# Nanobody design against peptidyl-prolyl cis-trans isomerase C

Target, peptidyl-prolyl cis-trans isomerase C: MANKVKASHILVDKHSQAEKIHDQVTKHNFSNLAKNFSTCPSRKKGGNLGEFGRGQMVKEFDKVVFAMEVGEISKPVKTKFGYHIIMRTK

Starting nanobody, numbered sequentially along the chain: EVQLQESGGGLVQAGGSLRLSCAASGSSFSSYNMGWYRQAPGKQREVVAVIDSDGGTLYVDSVKGRFTISRDNAKNTVYLQMNSLKPEDTAVYYCNVTLLLGGGLGEWGKGTLVTVSS

Folding the sequences together gives this model.
């Protein structure tokens, strides 16, 4: 009933770094890229943010992830934390 | 549920420092992600820093290198050390239980006012 998703992300400080990661990223290497490059504490879990509902994350992240298809990996998304590469997993 | 009380605000000159405290009560503090937020006059409340249950931290770009979030689970307290303060840091500061990238999950307290004079 609740509109919830599950997602992972890679957070970096610079747009150029996010673009380089986006060029390389796949569903299969996403976790390793997160562990190696992400500045978010979720890196220790391969970028896994778990399950969340609409309105619970920062606005820019929320807008993108709830429009993504399951299995999709986003282009770089800017928030006040930096640049995110997002993968929706549910 | 967690109840939270902010303290440590005040008037400080630009370039100065201030340490905020957030005392928690009522539930299992050590298992929660905690965040500091701020609301300037006429603006929406915005996240400033988050600390997860393991001590991992995340900061918004505008405060990186100047602010440090920390926690003391034995005292059920979260701190925000604010250095190199700027007039744009003037706001009411709040703490809350939070998601890593998100807004607060609990009820908001009264906050603590930080005023940075030029």
């Amino acid at each position: 009933m609740a509109n919830k998703v599950k997602a992972s992300h890679i957070l970096v400080d610079k747009h150029s770094q996010a673009e380089k990661i986006h060029d390389q990223v796949t569903k299969h290497n996403f976790s390793n890229l997160a562990k190696n490059f992400s500045t978010c504490p979720s890196r220790k879990k391969g970028g896994n943010l778990g399950e969340f509902g609409r309105g619970q994350m920062v606005k820019e992240f929320d807008k993108v992830v709830f429009a993504m298809e399951v299995g999709e990996i986003s282009k770089p998304v800017k928030t006040k934390f930096g640049y995110h590469i997002i993968m929706r997993t549910k | 549920e967690v109840q939270l009380q902010e303290s440590g605000g005040g008037l400080v000159q630009a370039g100065g420092s201030l340490r905020l405290s957030c005392a928690a009560s009522g539930s299992s503090f050590s298992s929660y992600n905690m965040g500091w937020y701020r609301q300037a006059p006429g603006k929406q409340r915005e996240v400033v820093a988050v600390i997860d249950s393991d001590g991992g931290t995340l900061y918004v770009d505008s405060v990186k290198g100047r602010f440090t979030i920390s926690r003391d689970n034995a005292k059920n307290t979260v701190y925000l050390q604010m250095n190199s303060l700027k007039p744009e840091d003037t706001a009411v500061y709040y703490c809350n239980v939070t998601l890593l990238l998100g807004g607060g999950l609990g009820e908001w307290g009264k906050g603590t006012l930080v005023t940075v004079s030029s």

Every structure here, and every gain, loss or lack of change in affinity, was computed rather than measured.

## 1. L100V

The first mutant shortened the binder's Leu100, a CDR3 residue resting on target Ser42 and Leu49. This was expected to reduce affinity, so the starting design remained the reference. Valine only grazed target Cys40, probably lacking the reach to cover the original patch.

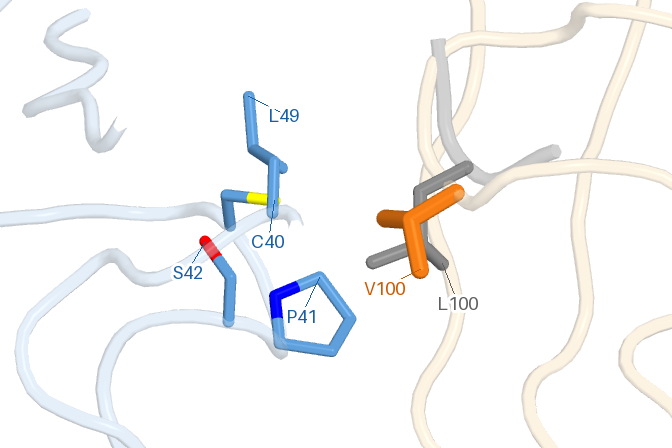
L100V beside target Cys40, Pro41, Ser42 and Leu49, with the old side chain gray, the new one orange and the target blue. In every panel, a dashed line is a polar contact in that particular model; some don't hold up in repeat predictions, and the text doesn't count them.

## 2. S28T, G56L, G103L

The binder's Ser28 (CDR1) had no stable contact, Gly56 (CDR2) brushed target Pro41, and Gly103 (CDR3) made a backbone hydrogen bond with target Gln56. Together the swaps were expected to enhance affinity greatly, and this mutant became the reference.

Leu56 lay against target Pro41 and Lys44, while Leu103 kept the hydrogen bond and covered target Met57 and Val58. Thr28 stayed clear. The binder's Leu100 picked up target Pro41, and its Leu101 lost Met57. Added nonpolar burial plausibly helped, though no swap was tested alone.

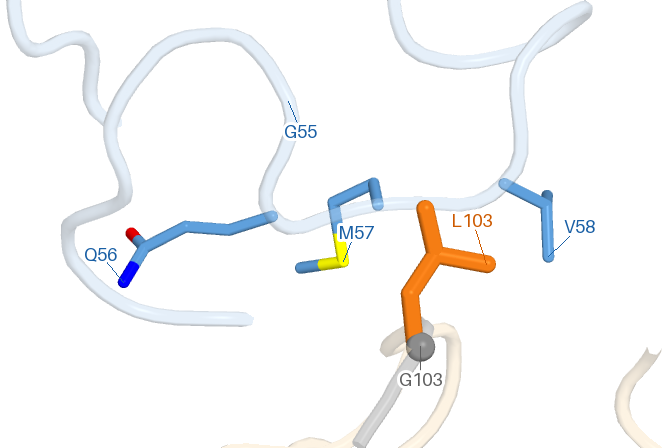
G103L with target Gly55, Gln56, Met57 and Val58.

## 3. L56V, L100V, L105R

Three binder leucines changed: Leu56 on target Pro41 and Lys44, Leu100 on Pro41, Ser42 and Leu49, and Leu105 (CDR3), which skimmed Gln56. A large reduction in affinity was expected. Both valines touched only target Pro41, and Arg105 found no lasting partner, suggesting a cost from thinner packing.

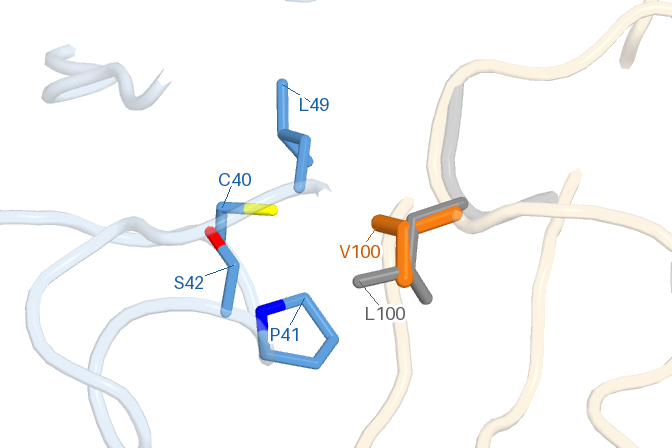
L100V near target Cys40, Pro41, Ser42 and Leu49.

## 4. L99I, L100I, L101D

In CDR3, Leu99 covered target Gln56 and Met57, and Leu100 covered Pro41, Ser42 and Leu49. The binder's Leu101 sat among target His9, Phe61, Phe81 and His84, its backbone hydrogen-bonded to Val58. The mutant was expected to reduce affinity sharply and had no reliable pose. Burying aspartate in a largely aromatic pocket seemed the likeliest problem, although the isoleucines may have contributed.

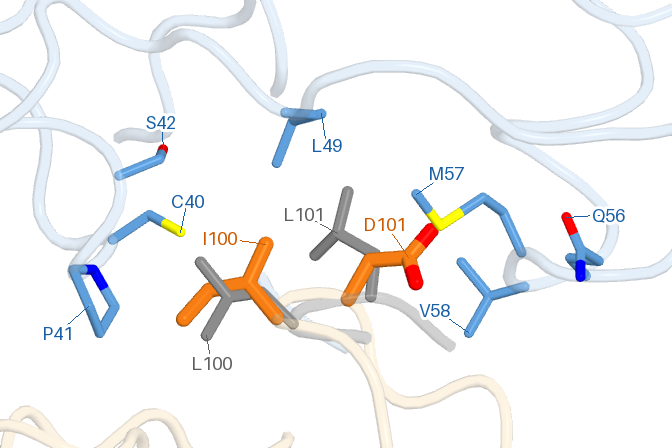
L101D and L100I overlaid on the reference pose, near target Pro41, Leu49, Met57 and Val58.

## 5. Y59I, L100W, L103I

The binder's Tyr59 (CDR2) grazed target Phe81, Leu100 lay on Pro41, Ser42 and Leu49, and Leu103 lay on Met57 and Val58. The combination was expected to reduce affinity.

Ile59 still grazed target Phe81, and Trp100 traded Ser42 for Cys40. Ile103 kept its backbone bond but traded target Met57 for Gly55 and Gln56, while binder Leu58 gained target Leu11. These rearranged contacts did not clearly explain the loss.

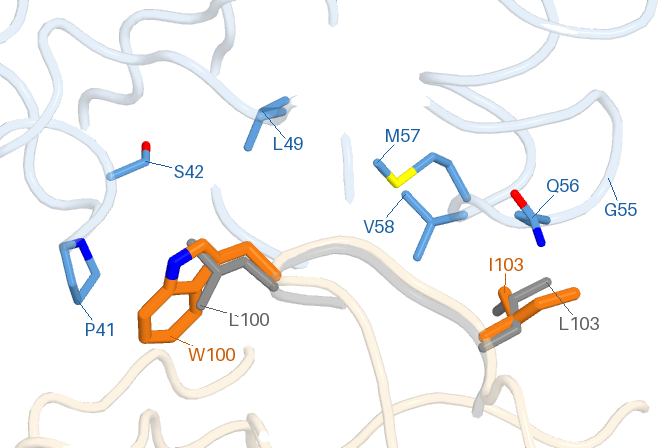
L100W and L103I with target Pro41, Ser42, Leu49 and Gly55 through Val58.

## 6. D52S, L101F

The binder's Asp52 (CDR2) touched target Pro41 and formed a salt bridge with Lys44, while its Leu101 filled the aromatic pocket. Affinity was expected to fall steeply, and the placement was uncertain. Serine could not supply the charge and phenylalanine may have crowded the pocket; either could have been responsible.

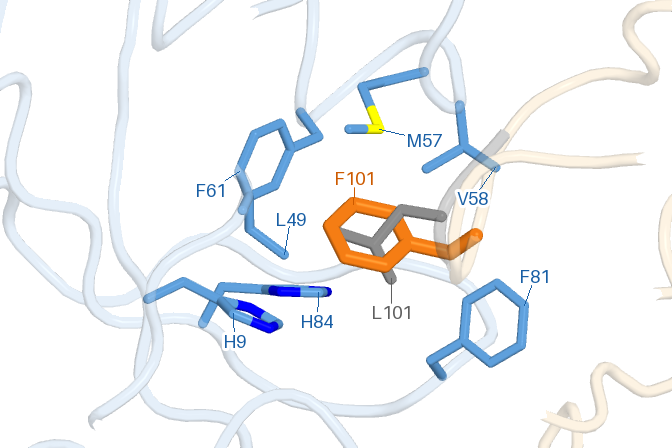
L101F among target His9, Phe61, Phe81 and His84.

## 7. L105D

The binder's Leu105 had only a glancing contact with target Gln56. Replacing it with aspartate was expected to reduce affinity greatly. No dependable pose emerged, and so slight a contact hardly explained the effect. The charge may have disturbed CDR3.

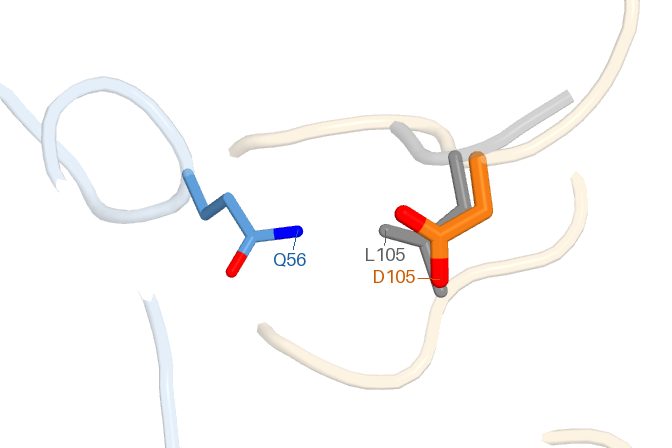
L105D overlaid on the reference pose beside target Gln56.

## 8. D52M, G102F

This mutant replaced binder Asp52, which paired with target Lys44, and CDR3's Gly102, which brushed target Gln56 and Met57. The expected reduction in affinity was large, with no convincing pose. Methionine could not form the salt bridge, and a ring at 102 may have clashed or strained the loop.

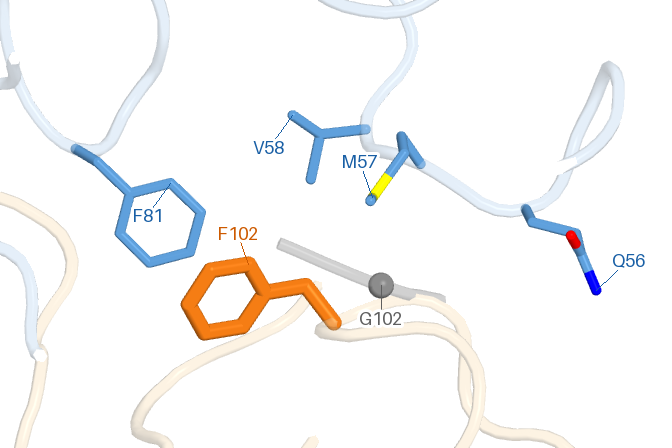
G102F overlaid on the reference pose near target Gln56, Met57, Val58 and Phe81.

## 9. L100R

Arginine replaced the binder's Leu100 over target Pro41, Ser42 and Leu49. This swap alone was expected to reduce affinity severely and left the binding mode unresolved. A long, charged side chain probably suited this compact, mostly nonpolar patch poorly.

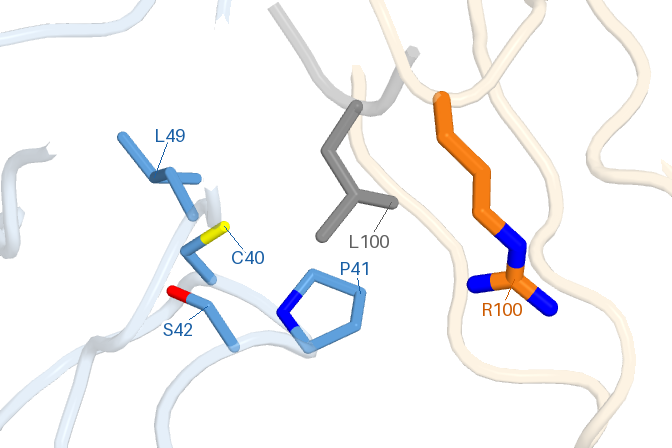
L100R overlaid on the reference pose near target Cys40, Pro41, Ser42 and Leu49.

## 10. Y32K

The binder's Tyr32, in CDR1, made no persistent contact with the target. Lysine was expected to enhance affinity, and the mutant became the reference. Lys32 made no persistent contact either, so the contacts left the gain unexplained.

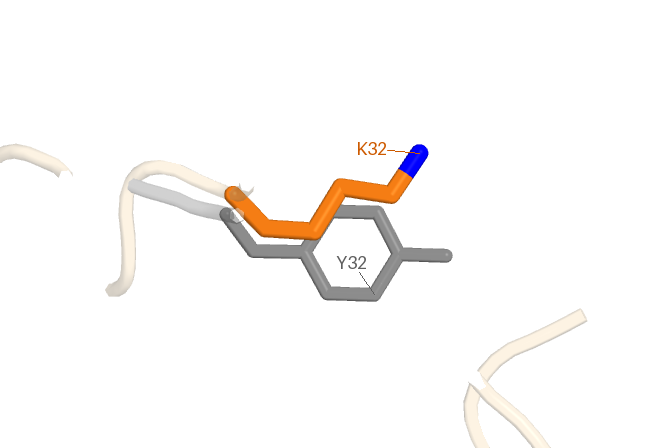
Y32K, with no target residue close enough to be drawn.

## 11. L103A, L105F

The binder's Leu103 covered target Met57 and Val58 and hydrogen-bonded to Gln56, which binder Leu105 only skimmed. Enhanced affinity was expected, and both swaps were carried into a new reference.

Ala103 lost target Val58 but retained Met57 and the backbone bond, while Phe105 settled against target Gln56. The ring may have offset the smaller side chain at 103, but their effects were not separated.

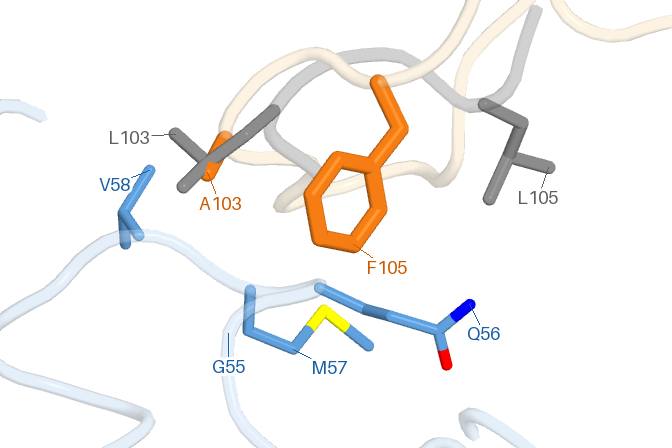
L103A and L105F with target Gly55, Gln56, Met57 and Val58.

## 12. D54F, G102F, F105L

The binder's Asp54 (CDR2) made a second salt bridge to target Lys44, Gly102 brushed Gln56 through Val58, and Phe105 rested on Gln56. These swaps were expected to reduce affinity greatly and gave no trustworthy pose. Lost charge pairing, crowding at 102 and removal of the ring at 105 were all possible causes.

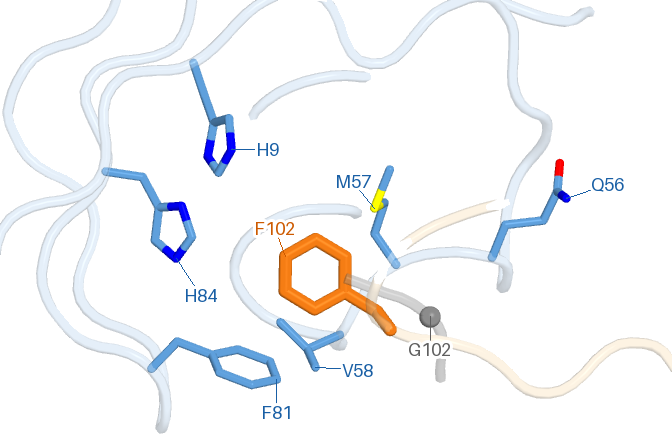
G102F near target His9, Gln56, Met57, Val58, Phe81 and His84.

## 13. L100Y, G102L, F105D

The binder's Leu100 now spanned target Cys40, Pro41, Ser42 and Leu49, with binder Gly102 near target Gln56 through Val58 and Phe105 on Gln56. A steep drop in affinity was expected, and the mutant could not be placed reliably. Asp105 had been unfavorable alone, though extra bulk at 100 and 102 may have added to the loss.

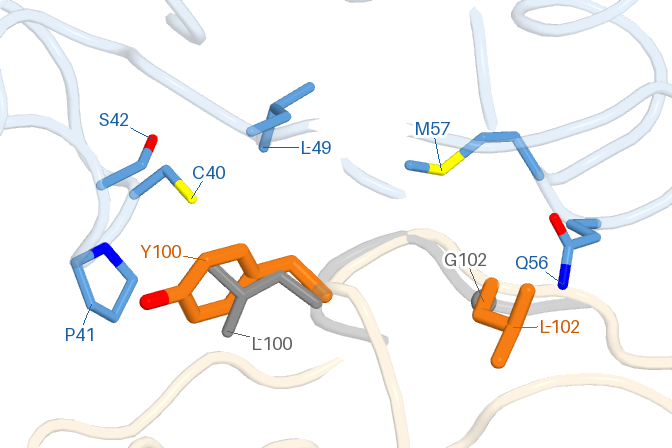
L100Y and G102L near target Cys40, Pro41, Ser42, Leu49, Gln56 and Met57.

## 14. L101V

Valine replaced the binder's Leu101 amid target His9, Phe61, Phe81 and His84. The swap was expected to reduce affinity greatly.

Val101 kept both phenylalanines and the backbone bond to target Val58, but exchanged the histidines for target Leu49 and Met57. Binder Ala103 lost target Met57, and binder Leu58 gained target Leu11. Leucine's length and shape apparently mattered for filling this pocket.

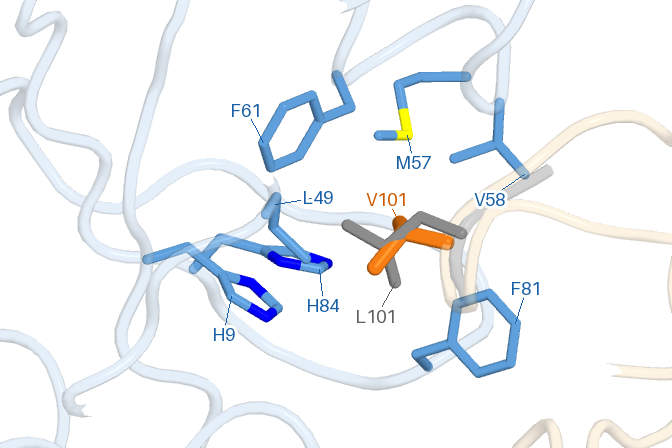
L101V with target His9, Leu49, Met57, Val58, Phe61, Phe81 and His84.

## 15. L56Y, G102N, A103M

The binder's Leu56 lay on target Pro41, Gly102 skimmed Gln56 through Val58, and Ala103 touched Met57 while hydrogen-bonding to Gln56. Enlarging all three was expected to reduce affinity sharply, and no credible pose resulted. As with the other replacements of Gly102, accompanying swaps obscured the cause.

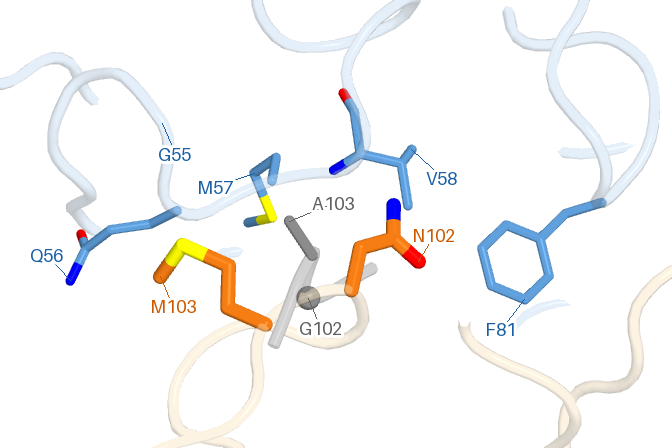
A103M and G102N overlaid on the reference pose near target Gly55 through Val58 and Phe81.

## 16. Y59F

This swap removed the hydroxyl from binder Tyr59, which grazed target Phe81. Affinity was expected to stay essentially unchanged, and the reference was kept. Phe59 made the same light contact, suggesting that the hydroxyl contributed little.

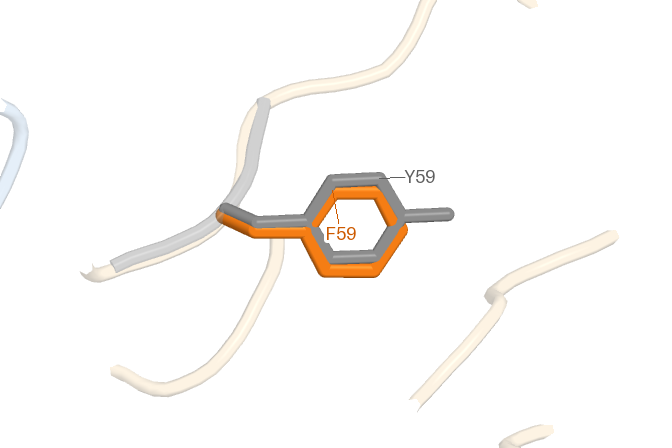
Y59F, with no target residue near enough to be shown.

## 17. D52W, L56Y

The binder's Asp52 and Leu56 both touched target Pro41, and Asp52 also paired with Lys44. Aromatics at both positions were expected to reduce affinity greatly, and the pose was uncertain. Tryptophan could not keep the salt bridge, and the two bulky side chains may have crowded each other.

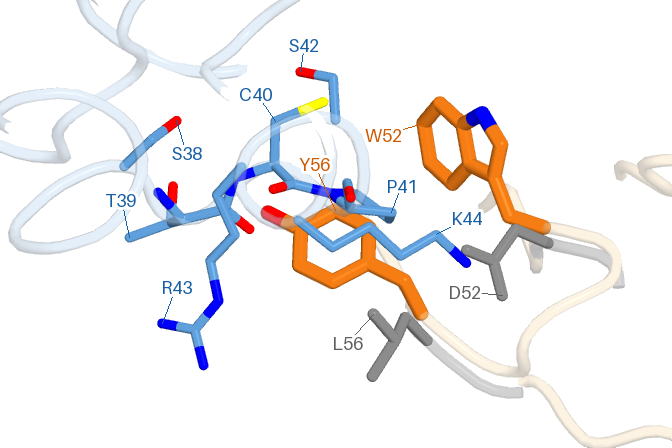
D52W and L56Y overlaid on the reference pose beside target Ser38 through Lys44.

## Final design and what the target favors

The best design was mutant 11, carrying S28T, Y32K, G56L, G103A and L105F relative to the start. It had a confidently modelled interface and was expected to enhance affinity greatly over the starting nanobody.

Final sequence: EVQLQESGGGLVQAGGSLRLSCAASGSTFSSKNMGWYRQAPGKQREVVAVIDSDGLTLYVDSVKGRFTISRDNAKNTVYLQMNSLKPEDTAVYYCNVTLLLGAGFGEWGKGTLVTVSS

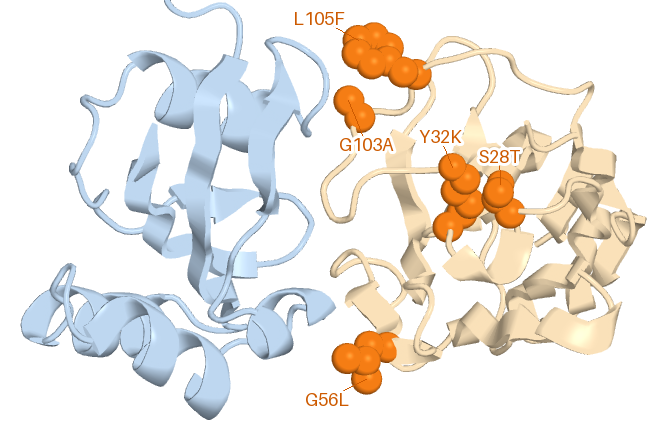
The final complex, with the target pale blue, the binder pale orange and side chains differing from the start as orange spheres.

The predictions favored a binder with leucine at 101, in the pocket of target His9, Phe61, Phe81 and His84, and at 100, over target Cys40, Pro41, Ser42 and Leu49. Binder Leu99, Ala103 and Phe105 covered the stretch at target Gln56 and Met57, with backbone bonds from binder 101 and 103 securing the loop. Binder Leu56 on target Pro41 arrived with the largest gain, and Lys32 was favored for unclear reasons.

Around this core, the favored designs kept binder Asp52 and Asp54 paired with target Lys44. Binder Glu46, Asp61 and Lys64 formed salt bridges with target Lys80, Lys78 and Asp13 respectively, and binder Val47, Leu58 and Val60 lay against target Phe81; these six positions were never varied.

The predictions argued most directly against valine at binder 100 or 101, arginine at 100 and aspartate at 105. Replacing binder Gly102, Asp52 or Asp54 also looked unfavorable, though each was changed only alongside other swaps.